# Redesigning a minibinder against shikimate kinase

The target is shikimate kinase from a Lachnospiraceae bacterium.

Target sequence: MSLILEGFMGCGKSAIGRRLADRLGLAFIDTDAEIERKQRCSISDIFRESGEEAFRQMETSQLYSLELEGSEAVISLGGGTPMRDANMRVLKRLGKIIYLKASPGILLGRLEEEKDGRPMLAGYELKKRVESLLEEREGRYLEIADSVVELEGADIDTECLKVIGAYEELK

Starting binder: MLERLERRARRVRRRLRSLLRQIDRVARTKPSAEARAEMDRLGDQFSVAMTRLRELQRRIRRIRRAMA

Predicted complex (target, then binder):
């Protein structure tokens, strides 16, 4: 039974997940990276060439693939993966789901690393986009989660220990 | 008995791989109501077959434990 991490972009799912997998002696799987590897192009290219719905179908296919392989792993999801009902059903069969909850401030701080091409007004637009999209998605994150871990912006090892604690309580 | 269960599990796993290939093909087609319906149909079939595979695997594990 796998440990599944969900959360908004910028919450640190992949970084936390990779460290967590190392500590637990489990494989680490980033589902977005697996799709990119299989398609040999970026998610942005997929959206441009085939559309968002095509990417969402690829997400669903990837989850079925993981279910068939059956290996225990730490799985980091793309931020939109929980939004589709078919994905929710597969995820509940794959393992325990932990929502890595971060405040908009923490999320913005991590996302603003790419602000070099963004004027001050673009920074305000990013904040509004983050808040709006998080508002849209957090209901589903909470709905499917077996546990919620609130991230406080501490170092990665501290945050990983909180996730391990939550996972042990779910076992 | 154990050999029969193992053969059935291998057959179900082959079907699951075939279903996954079909799902992959539909996922790469142009989005449409028809593609969405086909994804749903294949997904349902995949879920049923996965349930069967898991049941067979549980029975095989039980027999192997009894033989150890």
């Amino acid at each position: 039974m796998s440990l599944i991490l969900e959360g908004f972009m910028g919450c640190g799912k992949s970084a936390i997940g990779r460290r967590l997998a190392d500590r637990l002696g489990l494989a680490f799987i980033d589902t977005d990276a697996e799709i990119e590897r299989k398609q040999r192009c970026s998610i942005s290219d997929i959206f441009r060439e085939s559309g968002e719905e095509a990417f969402r179908q690829m997400e669903t296919s990837q989850l079925y693939s993981l279910e068939l392989e059956g290996s225990e792993a730490v799985i980091s999801l793309g931020g939109g993966t929980p939004m589709r009902d078919a994905n929710m059903r597969v995820l509940k069969r794959l393992g325990k789901i932990i929502y890595l909850k971060a405040s908009p401030g923490i999320l913005l701080g991590r996302l603003e690393e790419e602000k070099d091409g963004r004027p001050m007004l673009a920074g305000y637009e990013l904040k509004k986009r983050v808040e709006s999209l998080l508002e849209e998605r957090e209901g589903r994150y909470l709905e499917i989660a077996d546990s919620v871990v609130e991230l406080e912006g501490a170092d990665i090892d501290t945050e990983c220990l909180k996730v391990i604690g939550a996972y042990e309580e779910l076992k | 008995m154990l050999e029969r269960l193992e053969r059935r599990a291998r057959r179900v796993r082959r079907r699951l791989r075939s279903l996954l290939r079909q799902i992959d093909r539909v996922a790469r087609t142009k989005p449409s109501a028809e593609a969405r319906a086909e994804m749903d149909r294949l997904g349902d079939q995949f879920s049923v077959a996965m349930t069967r595979l898991r049941e067979l695997q549980r029975r095989i594990r039980r027999i192997r434990r009894a033989m150890a």

Every structure and binding outcome below is computed, not measured.

## Round 1: R17H

Problem: Consider R17H in the starting binder, our first parent. Does it raise, lower or preserve predicted binding?

Solution: It preserves it. On the binder's first helix, Arg17 grazes target Leu68. Histidine rests against that leucine more fully, to no evident advantage, so the parent stays.

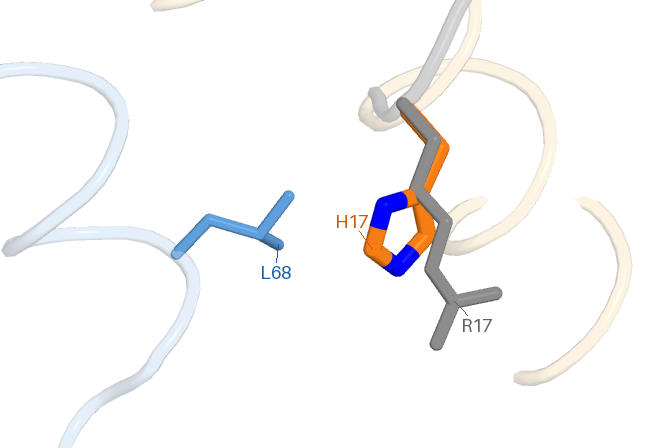
R17H beside target Leu68, with the old side chain gray, the new one orange and target residues blue. Dashes in these pictures mark polar contacts in a single prediction; only those that persist from model to model count as bonds in the text.

## Round 2: R36G

Problem: Is R36G likely to harm binding?

Solution: No, it is likely neutral. On the binder's second helix, Arg36 sits near the similarly charged target Arg84. Glycine removes that pairing and only brushes target Gln57. Any relief may be offset by glycine's poor helix propensity. The parent stays.

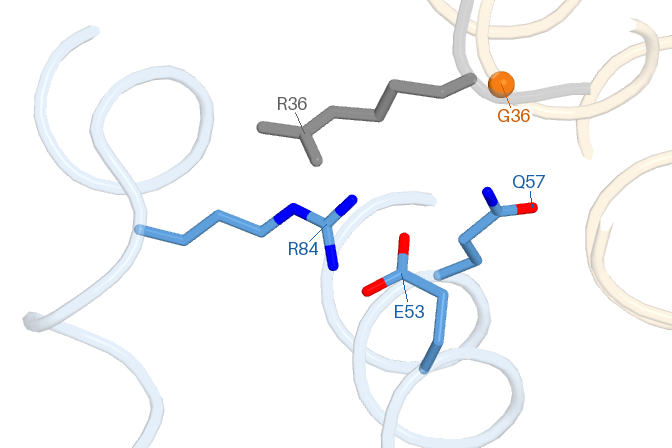
R36G with target Glu53, Gln57 and Arg84.

## Round 3: L16F/I23H/M39L/S47E

Problem: What is the expected outcome of L16F/I23H/M39L/S47E?

Solution: Probably diminished binding. Binder Phe16 reaches target Tyr64, His23 hydrogen-bonds to target Gln57, and Glu47 bonds with target Tyr64 and Arg93. However, binder positions 20 and 23 lose target Tyr64, and position 39 loses target Thr60. Lost packing may outweigh the polar gains, though no single substitution can be blamed. None is kept.

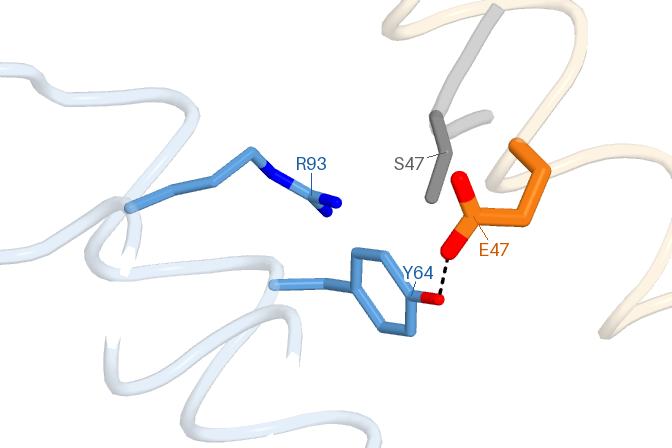
S47E with target Tyr64 and Arg93.

## Round 4: E38Q

Problem: If E38Q goes into the binder, is the modelled complex more or less stable?

Solution: About equally stable. Neither glutamate nor glutamine at this second-helix position makes lasting contact with the target. The parent stays.

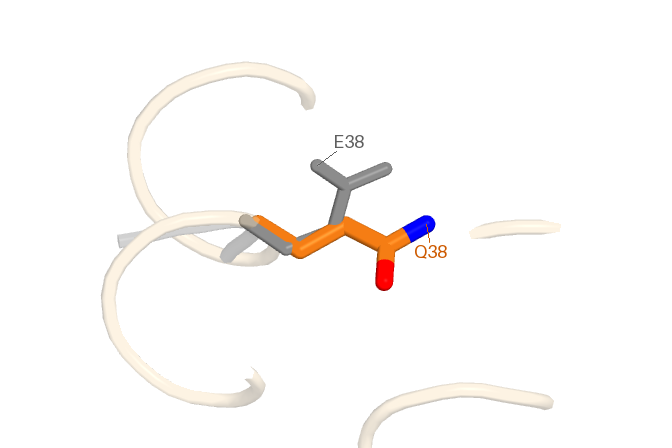
E38Q, with no target residue close enough to draw.

## Round 5: A27L

Problem: Consider A27L. Does predicted binding rise, fall or hold?

Solution: It falls sharply. Like alanine, leucine at this first-helix position lies against target Gln57 and makes a backbone hydrogen bond to it. It also reaches target Thr60, but contacts shift elsewhere: binder Ile23 loses target Ser61, and binder Met39 trades target Gln57 for Tyr64. Leucine's shape may force a poorer fit, despite a new salt bridge from binder Asp44 to target Arg89. It is discarded.

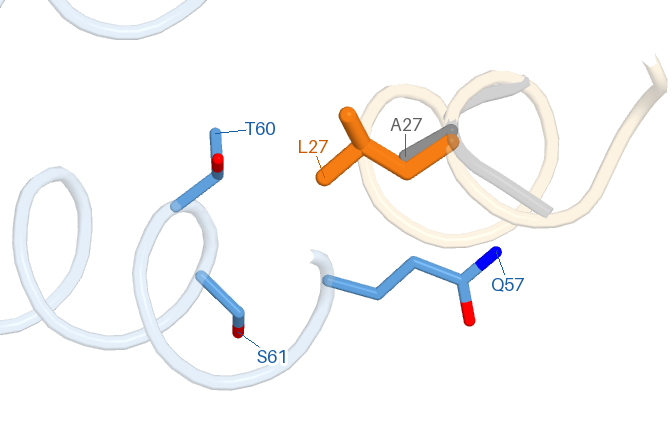
A27L with target Gln57, Thr60 and Ser61, the old binder laid onto the new pose.

## Round 6: A27G

Problem: Is A27G likely to be harmful to binding?

Solution: Yes, likely harmful. Binder Gly27 only skims target Gln57, losing alanine's packing and backbone hydrogen bond. It may also loosen the helix. The parent keeps alanine.

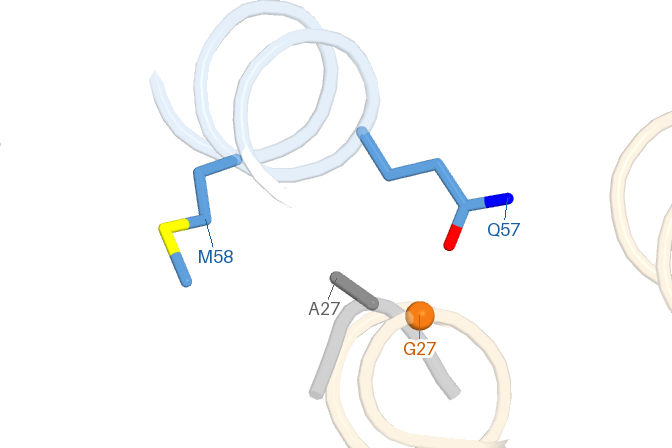
A27G with target Gln57 and Met58.

## Round 7: L16A

Problem: What binding outcome is expected from L16A?

Solution: Probably improved binding. First-helix Leu16 leans on target Leu68, whereas alanine hardly reaches it, and binder Arg17 now settles against it instead. The smaller side chain may give its neighbour room to fit. L16A joins the parent.

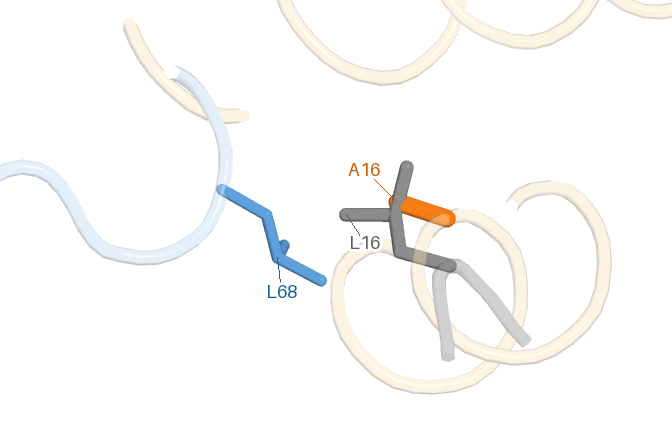
L16A beside target Leu68.

## Round 8: L20K/P31G/D44E/R54I

Problem: With L20K/P31G/D44E/R54I, is the modelled complex more or less stable?

Solution: Much less stable. Binder Lys20 hydrogen-bonds to target Ser61 and Ser65, but brings a charge where leucine lay against target Tyr64. In the binder's loop, Gly31 loosens proline's contact with target Glu53 and Ala54. Binder Glu44 merely grazes target Arg89, and Ile54 trades a salt bridge with target Glu67 for contact with Arg93. Several of these changes could contribute, and all are discarded.

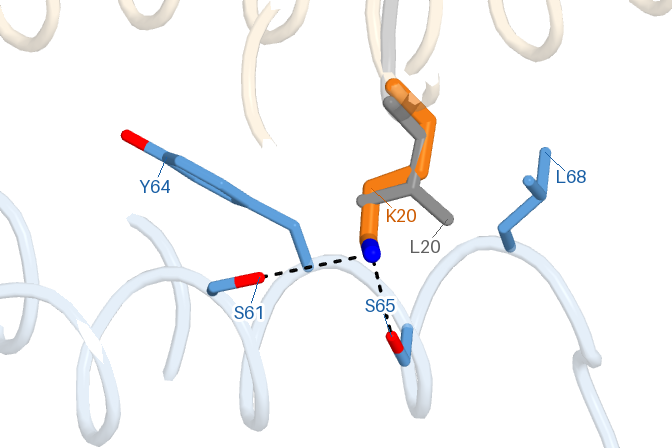
L20K with target Ser61, Tyr64, Ser65 and Leu68.

## Round 9: M39E

Problem: Consider M39E. Does it raise, lower or preserve predicted binding?

Solution: It lowers it. On the second helix, Glu39 retains methionine's contact with target Gln57 and adds a salt bridge to target Arg84, while binder Pro31 loses target Ala54. The bridge may not repay the cost of stripping water from a charged group. The parent stays.

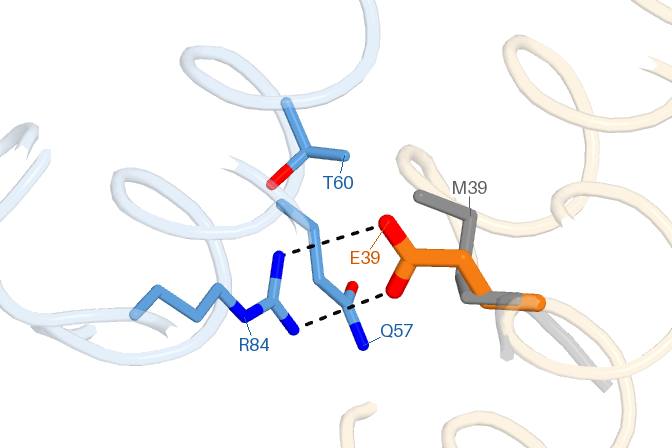
M39E with target Gln57, Thr60 and Arg84.

## Round 10: M39F

Problem: Is M39F likely to harm binding?

Solution: No, it is likely beneficial. The parent's Met39 rests on target Gln57, while phenylalanine covers both Gln57 and Thr60. Binder Phe46 also gains target Leu68. A broad nonpolar ring appears to suit this patch, even though binder Ile23 loses target Ser61 and binder Pro31 loses target Glu53 and Ala54. M39F joins L16A in the parent.

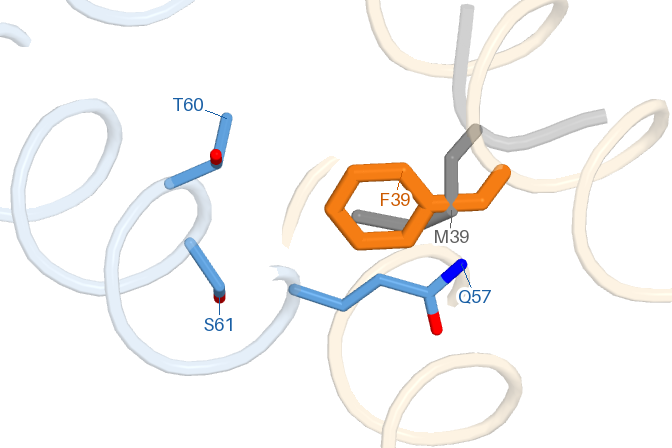
M39F with target Gln57, Thr60 and Ser61.

## Round 11: S47N

Problem: What is the expected outcome of S47N?

Solution: Probably unchanged binding. Serine and asparagine at this second-helix position both hydrogen-bond to target Arg93. Binder Phe46 loses target Leu68 at no apparent cost. The parent stays.

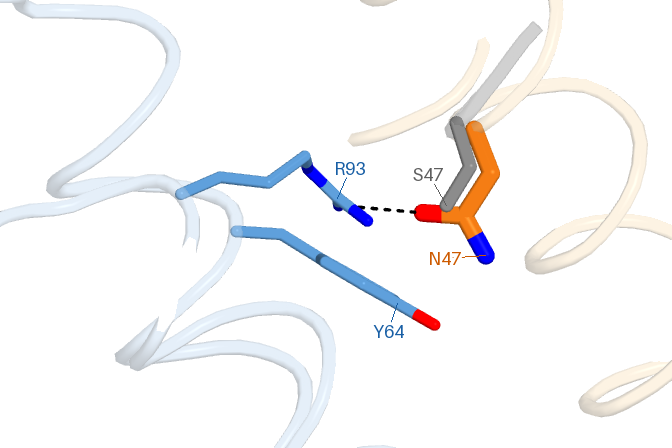
S47N with target Tyr64 and Arg93.

## Round 12: L20Y/R28G/S47E/M50R

Problem: If L20Y/R28G/S47E/M50R goes in, is the predicted complex more or less stable?

Solution: About equally stable. Binder Tyr20 adds contact with target Leu68, and Gly28 makes a backbone hydrogen bond to target Gln57. Binder Glu47 bonds with target Tyr64 and Arg89, and Arg50 forms a salt bridge with target Glu67. Meanwhile, target Leu68 loses both its packing with binder position 50 and its backbone hydrogen bond from binder Arg13. Gains and losses may cancel, and none of the substitutions is kept.

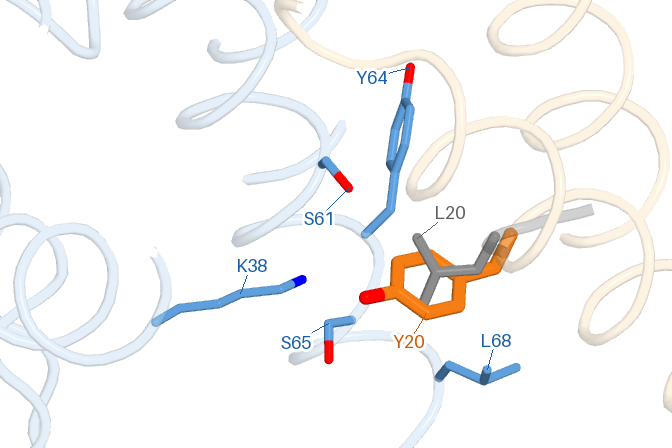
L20Y with target Tyr64, Ser65 and Leu68 among the residues drawn.

## Round 13: F39Y

Problem: Consider F39Y. Does predicted binding rise, fall or hold?

Solution: It falls steeply. Binder Tyr39 gains a hydrogen bond to the backbone of target Gln57 but loses phenylalanine's contact with target Thr60. Binder Arg36 loses its salt bridge to target Glu53, and binder Phe46 leaves target Leu68. Accommodating the hydroxyl may displace the ring, consistent with a preference for nonpolar groups here. Phenylalanine stays.

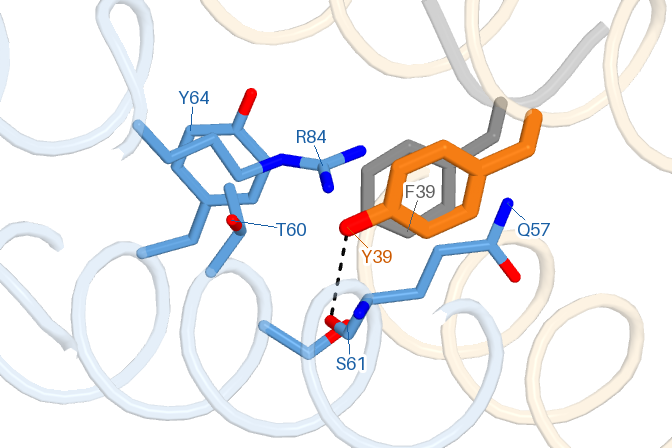
F39Y with target Gln57, Thr60, Ser61, Tyr64 and Arg84.

## Round 14: R17A

Problem: Is R17A likely to be harmful to binding?

Solution: No, likely neutral. Alanine gives up most of binder Arg17's contact with target Leu68, which suggests that this contact does not by itself explain the gain from L16A. The parent stays.

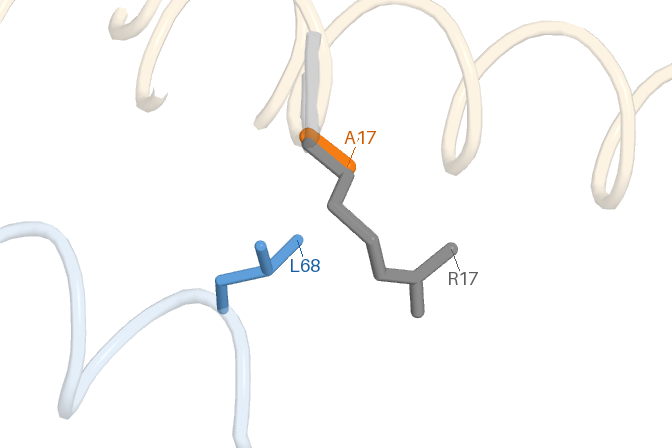
R17A beside target Leu68.

## Round 15: I23E

Problem: What binding outcome is expected from I23E?

Solution: Probably diminished binding. Both side chains at this first-helix position touch target Tyr64, and binder Leu20 even gains target Ser61, so the contacts do not explain the loss. An unpaired charge beside the aromatic ring may be costly. Isoleucine stays.

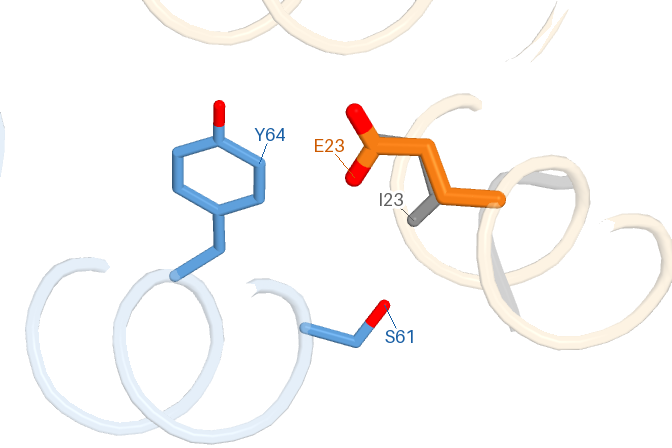
I23E with target Ser61 and Tyr64.

## Round 16: A27I/F46Y/S47N/T51D

Problem: With A27I/F46Y/S47N/T51D, is the modelled complex more or less stable?

Solution: More stable. Binder Ile27 extends alanine's contact with target Gln57 to Met58. Binder Tyr46 keeps its ring against target Tyr64 and Leu68, adding hydrogen bonds to target Glu67 and the Tyr64 backbone. Binder Asn47 retains the bond to target Arg93, adds one to Tyr64 and touches Arg89. Where threonine made no lasting contact, binder Asp51 forms salt bridges with target Arg89 and Arg93.

S47N alone appears neutral, and the others are untested singly, so the credit belongs to the set. All four join the parent.

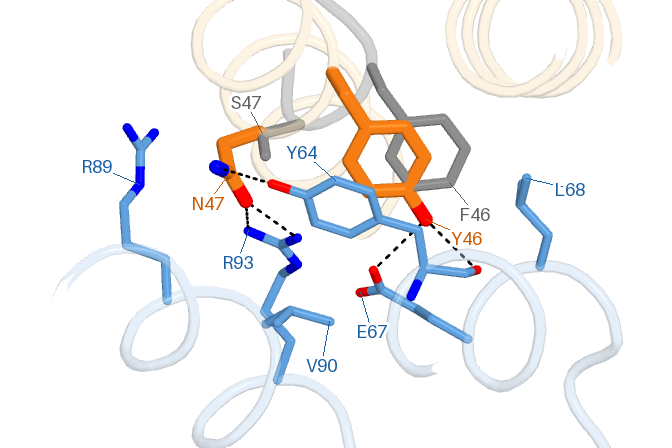
F46Y and S47N with target Tyr64, Glu67, Leu68, Arg89, Val90 and Arg93.

## Round 17: S18R

Problem: Consider S18R. Does it raise, lower or preserve predicted binding?

Solution: It preserves it. This first-helix position does not consistently engage the target as either serine or arginine. The parent stays.

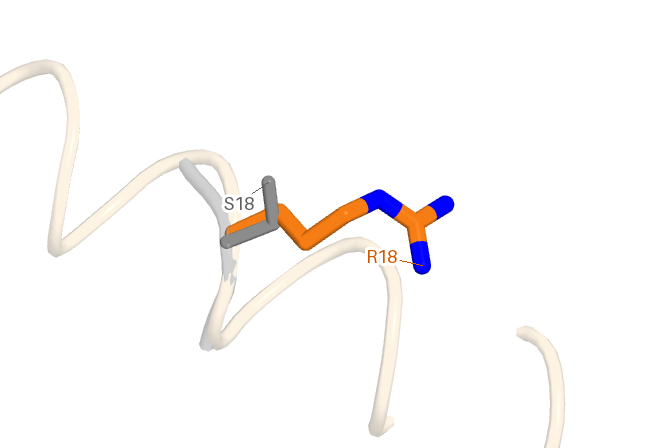
S18R, with no target residue close enough to draw.

## The final design and what the target favors

The best design is the parent from round 16, carrying L16A/A27I/M39F/F46Y/S47N/T51D. Its predicted binding is far better than that of the start, and its interface is modelled with confidence.

Final binder: MLERLERRARRVRRRARSLLRQIDRVIRTKPSAEARAEFDRLGDQYNVAMDRLRELQRRIRRIRRAMA

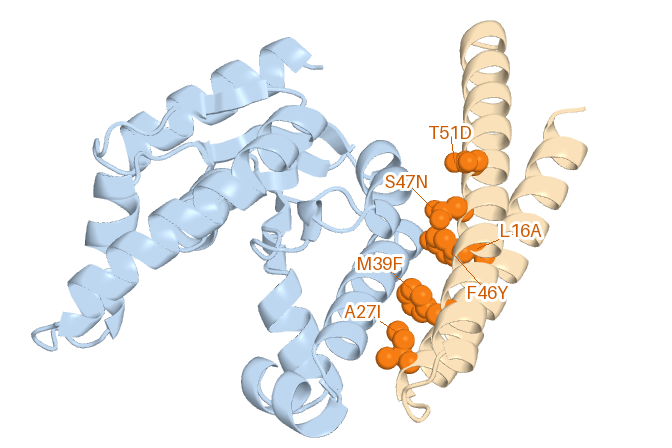
The final complex, with the target pale blue, the binder pale orange and side chains that differ from the start as orange spheres.

The predictions favor a nonpolar centre, with binder Leu20, Ile23 and Met50 covering the target surface around Tyr64 and Leu68. Beside them, position 16 does better small, and position 39 does best as phenylalanine against target Gln57 and Thr60. Position 27 seems sensitive to shape: isoleucine works within a combination, whereas leucine and glycine each do worse than alanine.

Around that centre, the predictions favor matched polar partners. Binder Arg13 bonds to the backbone of target Leu68, and binder Asp24 to target Ser61. Binder Tyr46, Asn47 and Asp51 together offer hydrogen bonds and negative charge to target Tyr64, Glu67, Arg89 and Arg93.

They argue against glutamate at binder positions 23 and 39, tyrosine at 39, and assuming that a new hydrogen bond or salt bridge will make up for lost packing.